# Editing a nanobody against a DUF4406 protein

The target is a DUF4406 domain-containing protein from a Chloroflexota bacterium.

Target sequence: MKRVYLATPITSVPETQRQTIVRWCHWYIQNALADKDVFCPAIEYDTRWANGPAQTEDDLIAIRDRSWAKLDSSDELHVLHPDLSTNAAIEFGYAMGLNLEKVVVIAFAEWLKGTLKNYRLRLLMHKSTVEFKSHSLAELGLVSTNH

The binder is a nanobody of 126 residues, starting from: QVQLVESGGGLVQAGGSLRLSCAVSGRTSSITAYGWFRQAPGKEREFVATILRKSGITLYADSVKGRFTISRDTAKNMVFLQMNSLKIEDTALYYCAVVDSWLSGIPTREEDYDYWGQGTQVTVSS

The predicted pose of the binder on its target:
Amino acid sequence: MKRVYLATPITSVPETQRQTIVRWCHWYIQNALADKDVFCPAIEYDTRWANGPAQTEDDLIAIRDRSWAKLDSSDELHVLHPDLSTNAAIEFGYAMGLNLEKVVVIAFAEWLKGTLKNYRLRLLMHKSTVEFKSHSLAELGLVSTNH
Amino acid sequence: QVQLVESGGGLVQAGGSLRLSCAVSGRTSSITAYGWFRQAPGKEREFVATILRKSGITLYADSVKGRFTISRDTAKNMVFLQMNSLKIEDTALYYCAVVDSWLSGIPTREEDYDYWGQGTQVTVSS
């Protein structure tokens, strides 16, 4: 069974967006990754929001080392909106350096304003080994009405 | 299944050098990390060094840091341990090991490793 690291913004977005991302993660795992073994920090992080972000440099080092070991031993990276998270962008860059067999970049149509803003992220997305997907939150039933 | 065969052990004077080799065979495509452990007479087996398969990130036990270097040749399924500035305390049976699972961190514990070699003896004399 293929091993998938599912990376998303977590602490870098407002709480309502984070909740939307978590709901999307559950949908994506069930519908796009049902035949795969998935590690998703955003789902793990629902309990971490009660404990707060990393407090020390040693905490950050431990989180990095665990995440990088996990990515190193993964078959695929699927990354949502690396333009909205420095950690997600770093994980995307690291995965490209590892030559993972598959890298998928996902954006929400409602959050995407044309192309991703970061020039370097766009350059990475044009490599032949990277797949780009756009998902509509409205079509997935994940958008609140504005009223 | 995976088989590991160590070689390169022997007798060496303190301050000398040895290079250990480990040939890895069988179903090697799912290997995620390589490691070296050692066991001195009357002691528990202890971690020496590890290297992650894809990135080549390494970690060393404090007792060997700066003196030992782990490396791998993934195309040949080989792993190596270059041991310099050897001390009498480095005398041990050296084991090669591999991880065949999704990593939860850098693997430094005996229980993190799935397959083991039979070991090669290193003896450091005064």

The target's site combines a helical face (D65, R66, A69, K70, D72, S73) with neighbouring strands (R3, V4, D37, V38, F39) and loops. At the start, the binder's CDR2 meets target D72, while W102 in its CDR3 lies between helix and strands.

Numbering is sequential along each chain and follows no antibody scheme. Every structure and binding outcome here is computed rather than measured.

## W102F and G105T

For the W102F, G105T variant, we'd expect weaker binding than the starting design's. Phenylalanine still rests against much of the strand surface. Lacking the indole NH, however, it loses tryptophan's hydrogen bonds to target S74 and the K70 backbone, a plausible cost. Binder position 105, also in CDR3, only grazes the helix either way.

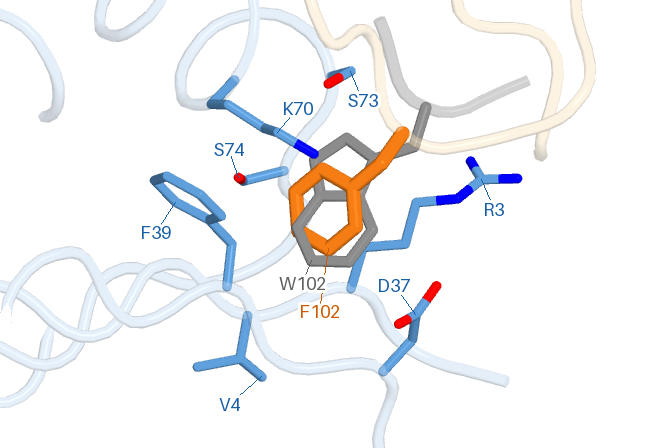
W102F near target R3, F39, K70 and S74, with the old side chain gray, the new one orange and target residues blue. Throughout, dashed lines are the polar contacts of just the one model drawn; a bond that most other predictions lack is treated as absent in the text.

## K54L, S101Q and W102Q

This variant shows greatly reduced predicted binding, and it cannot be placed reliably on the target. Previously, binder K54 hydrogen-bonds to the backbone of target D72 and S74, which a leucine side chain cannot do. Glutamine also lacks the broad ring of binder W102. Either loss could matter.

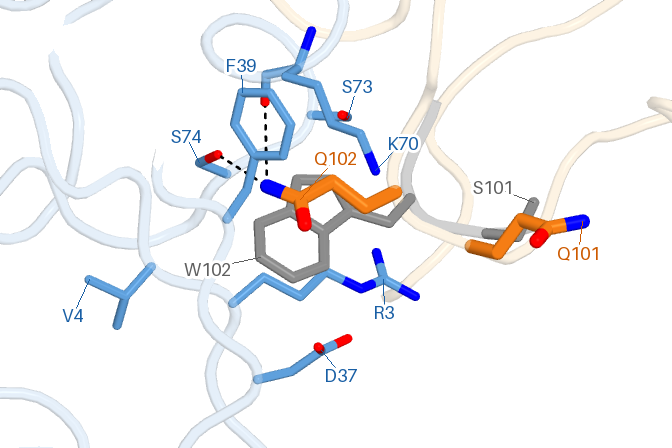
W102Q and S101Q near target R3, D37, F39 and S73.

## I57R and E110P

The binder is changed by I57R in CDR2 and E110P in CDR3, and predicted binding is enhanced. The old isoleucine only brushes target W68 and Y94, and neither new residue holds a steady contact, so direct contacts do not explain the gain.

Elsewhere, binder S30 and D100 gain backbone hydrogen bonds to target R3, and D100 adds a salt bridge to it. Binder K54 and W102 lose their bonds to the target's backbone. Both edits are carried forward into the running best.

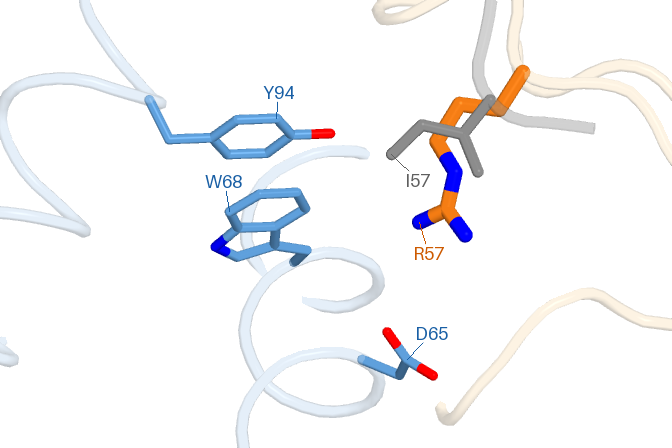
I57R near target D65, W68 and Y94.

## T32N, S55H and W102Y

We evaluate T32N, S55H and W102Y: this binder is predicted to bind far more weakly than the running best. No dependable pose emerges. Before the edits, binder T32 in CDR1 rests on target S73, and binder S55 hydrogen-bonds to target D72. Tyrosine may cover the strands less well than tryptophan, but its effect is not isolated.

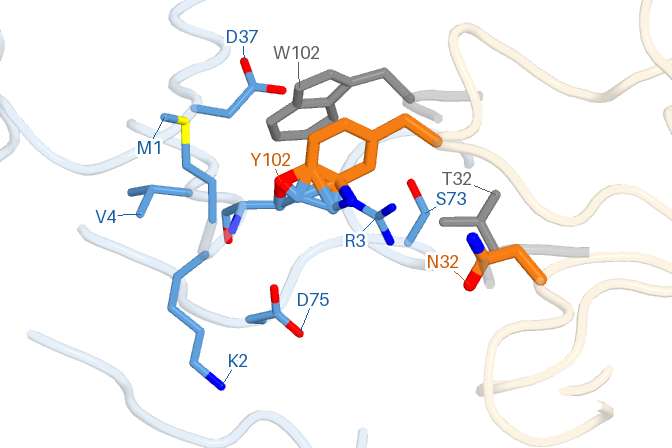
W102Y and T32N near target R3, V4, D37 and S73.

## R57Q, S104R and G105S

For this variant, we'd expect weaker binding than the running best's. Binder S104 in CDR3 hydrogen-bonds to target K70. Arginine instead puts a positive charge beside that lysine, so repulsion is a likely cause. Binder L103 also loses its backbone bond to the lysine, while contacts at the other edited positions stay minimal.

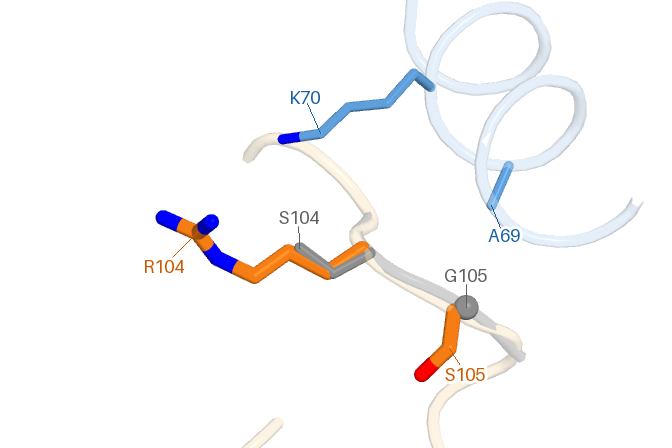
S104R and G105S near target A69 and K70.

## D100Y, W102I and L103R

This variant shows sharply reduced binding in the prediction, with no trustworthy pose. The edits remove the acid that pairs with target R3, the ring that spans the site and the leucine against target A69. Their shares of the loss cannot be separated.

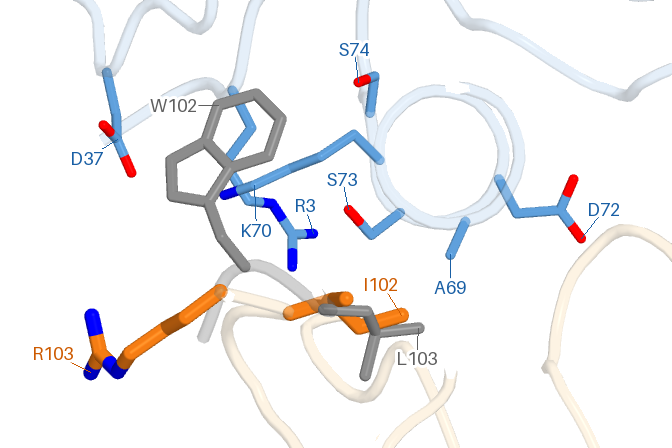
W102I and L103R near target R3, D37, A69 and K70.

## S55A, D100E and L103I

The binder is changed by S55A, D100E and L103I, and severe impairment is predicted. Alanine lacks the hydroxyl that bonds to target D72. The longer glutamate keeps a backbone bond to target R3 but loses the salt bridge. Isoleucine still meets target A69 but loses the backbone bond to K70. Even conservative edits can apparently upset polar geometry.

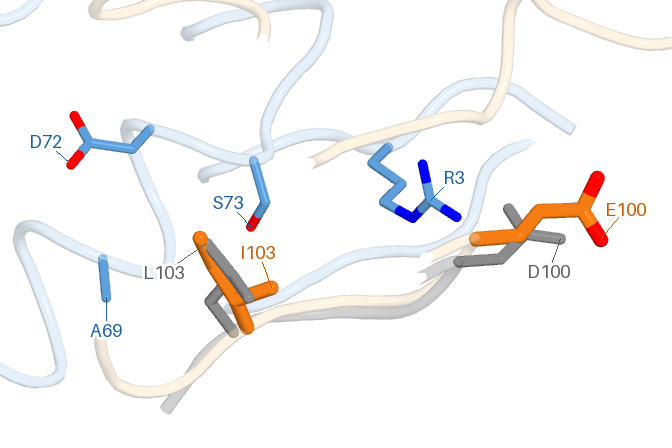
L103I and D100E near target R3, A69 and S73.

## S55H, R57N and W102E

With S55H, R57N and W102E, the binder is computed to bind far more weakly than the running best. Its placement is uncertain, so we reason from the old contacts. Glutamate would replace a large ring with a negative charge near target D37, and histidine may be too bulky to copy serine's bond to target D72.

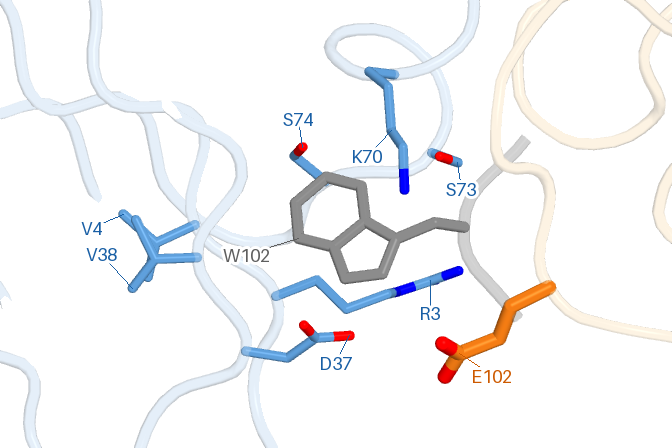
W102E near target R3, V4, D37 and K70.

## S55T and S101N

For the S55T, S101N variant, we'd expect binding to fall below the running best's. Threonine keeps a hydroxyl yet loses the hydrogen bond to target D72, perhaps because its methyl group changes the fit. Binder L52 also loses its packing against that aspartate. Binder position 101 skims target R3 and S73 as before.

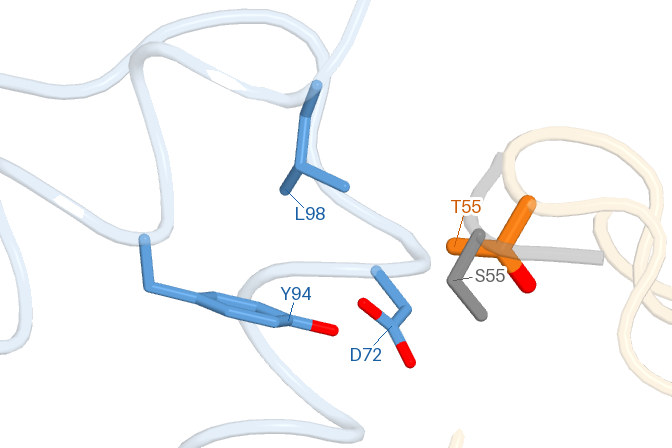
S55T near target D72, Y94 and L98.

## L52F and S104N

The L52F, S104N variant shows reduced predicted binding. Both positions keep their roles, with phenylalanine against target D72 and asparagine bonded to target K70. The cost may lie elsewhere: binder D100 loses its salt bridge to target R3 and binder K54 its packing against target D72, although binder R57 gains a salt bridge there.

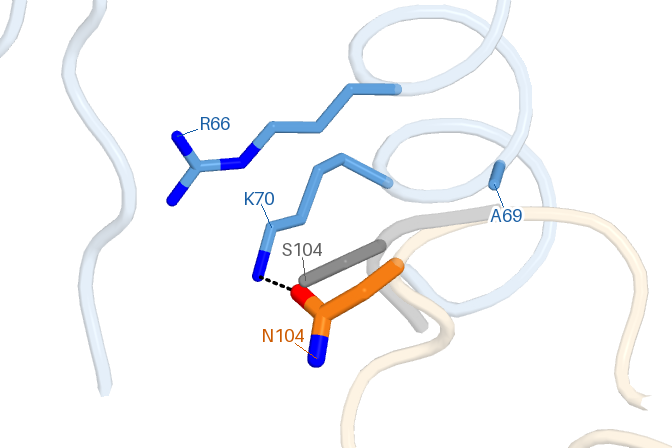
S104N near target R66, A69 and K70.

## S104D, G105T and D112E

The binder is changed by S104D, G105T and D112E, and the prediction is enhanced binding. Where serine offers a hydrogen bond to target K70, aspartate forms salt bridges with both R66 and K70. Binder R57 also pairs with target D72.

Binder T105 only grazes target A69, and binder E112 has no stable contact. Charge matching at position 104 is therefore the likeliest explanation, though it is not isolated. All three edits join the running best.

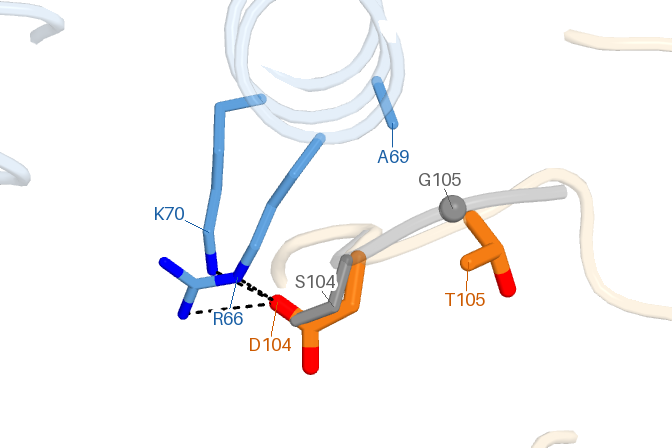
S104D and G105T near target R66, A69 and K70.

## D100N and S101Y

We evaluate D100N and S101Y: this binder is predicted to bind far more weakly than the running best. Neutral asparagine loses both the salt bridge and the backbone bond to target R3. Tyrosine merely brushes that arginine, so its bulk seems to offer nothing in return.

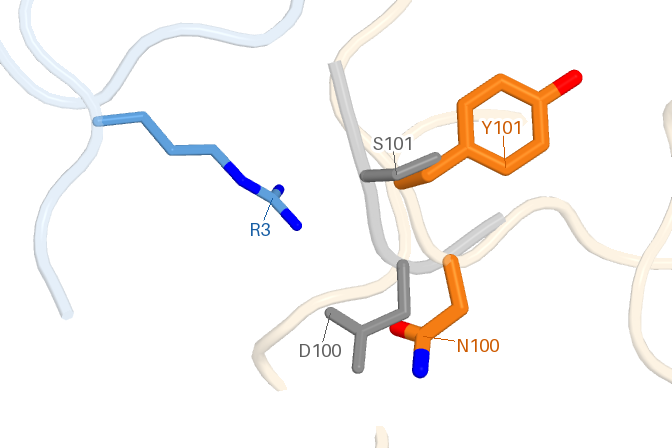
D100N and S101Y near target R3.

## L52Q and D100N

For the L52Q, D100N variant, we'd expect weaker binding than the running best's. Glutamine lies against target D72 as leucine does, though binder S55 loses its backbone bond there. Asparagine again forfeits the salt bridge to target R3 but now keeps the backbone bond, which may explain why the loss is smaller than with S101Y.

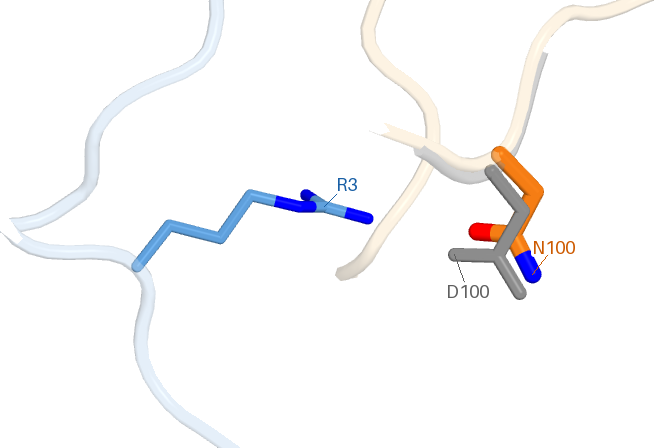
D100N near target R3.

## D100L, L103T and D104T

This variant shows greatly reduced modelled binding and no reliable pose. It removes the acids that pair with target R3, R66 and K70, and shortens the side chain against target A69 and S73. The loss of charge pairing probably contributes.

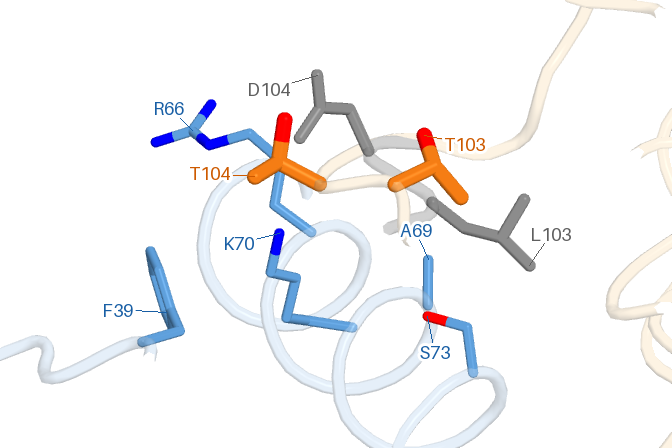
L103T and D104T near target R66, A69, K70 and S73.

## S101G, L103G and D104V

The binder is changed by S101G, L103G and D104V, and predicted binding is heavily impaired. The complex cannot be modelled with confidence. Glycine offers no side chain to target A69 and S73, and valine cannot pair with target R66 or K70. The glycines may also loosen CDR3.

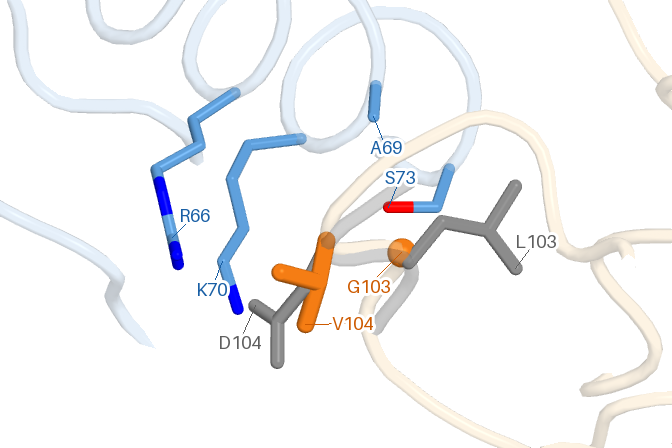
L103G and D104V near target R66, A69, K70 and S73.

## S30D, D104N and T105D

With S30D, D104N and T105D, the binder is expected to bind far more weakly than the running best. Asparagine trades the salt bridges to target R66 and K70 for a hydrogen bond to K70. The new aspartates add no contacts, and binder R57 and D100 lose their salt bridges too. Negative charge seems to help only where it meets a partner.

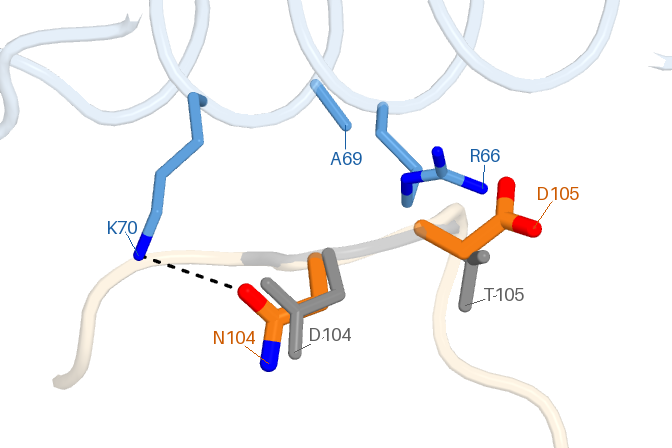
D104N and T105D near target R66, A69 and K70.

## S101W and L103R

For the S101W, L103R variant, we'd expect much weaker binding than the running best's. No convincing pose is found. Tryptophan may crowd target R3 and S73, while arginine would bring a long, charged side chain to the small patch at target A69, close to K70.

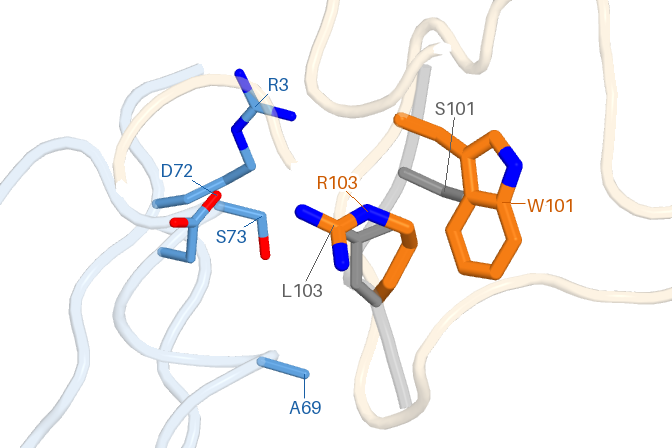
L103R and S101W near target R3, A69, D72 and S73.

## The final design: I57R, S104D, G105T, E110P and D112E

The overall best carries these five edits. It is predicted to bind far better than the start, with moderate confidence in the modelled interface.

Final sequence: QVQLVESGGGLVQAGGSLRLSCAVSGRTSSITAYGWFRQAPGKEREFVATILRKSGRTLYADSVKGRFTISRDTAKNMVFLQMNSLKIEDTALYYCAVVDSWLDTIPTRPEEYDYWGQGTQVTVSS

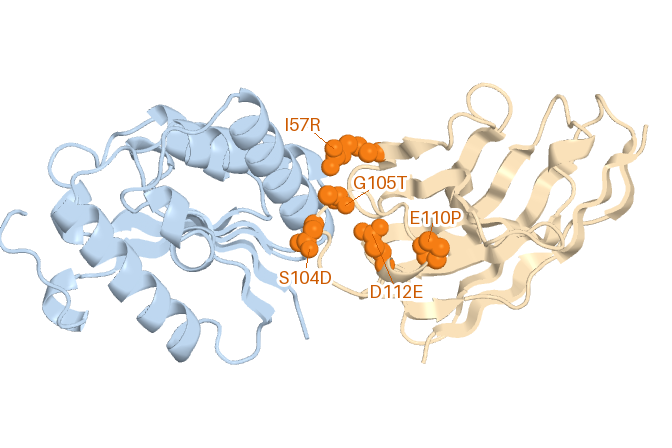
The final complex, with the target pale blue, the binder pale orange and side chains that differ from the start as orange spheres.

## What this target wants

The predictions favor a CDR3 with a hydrophobic centre flanked by acids. Binder W102 spans the target's strands and helix, and binder L103 covers target A69 and S73. On either side, binder D100 pairs with target R3, and binder D104 with target R66 and K70. In CDR2, they favor surrounding target D72 with packing from L52 and K54, a small hydroxyl at S55 and a positive charge at R57.

The predictions disfavor replacing binder W102 or L103, neutralizing or lengthening D100, adding bulk at 55 or 101, and putting a positive or neutral side chain in place of D104. Because every variant combines edits, each of these preferences remains an inference.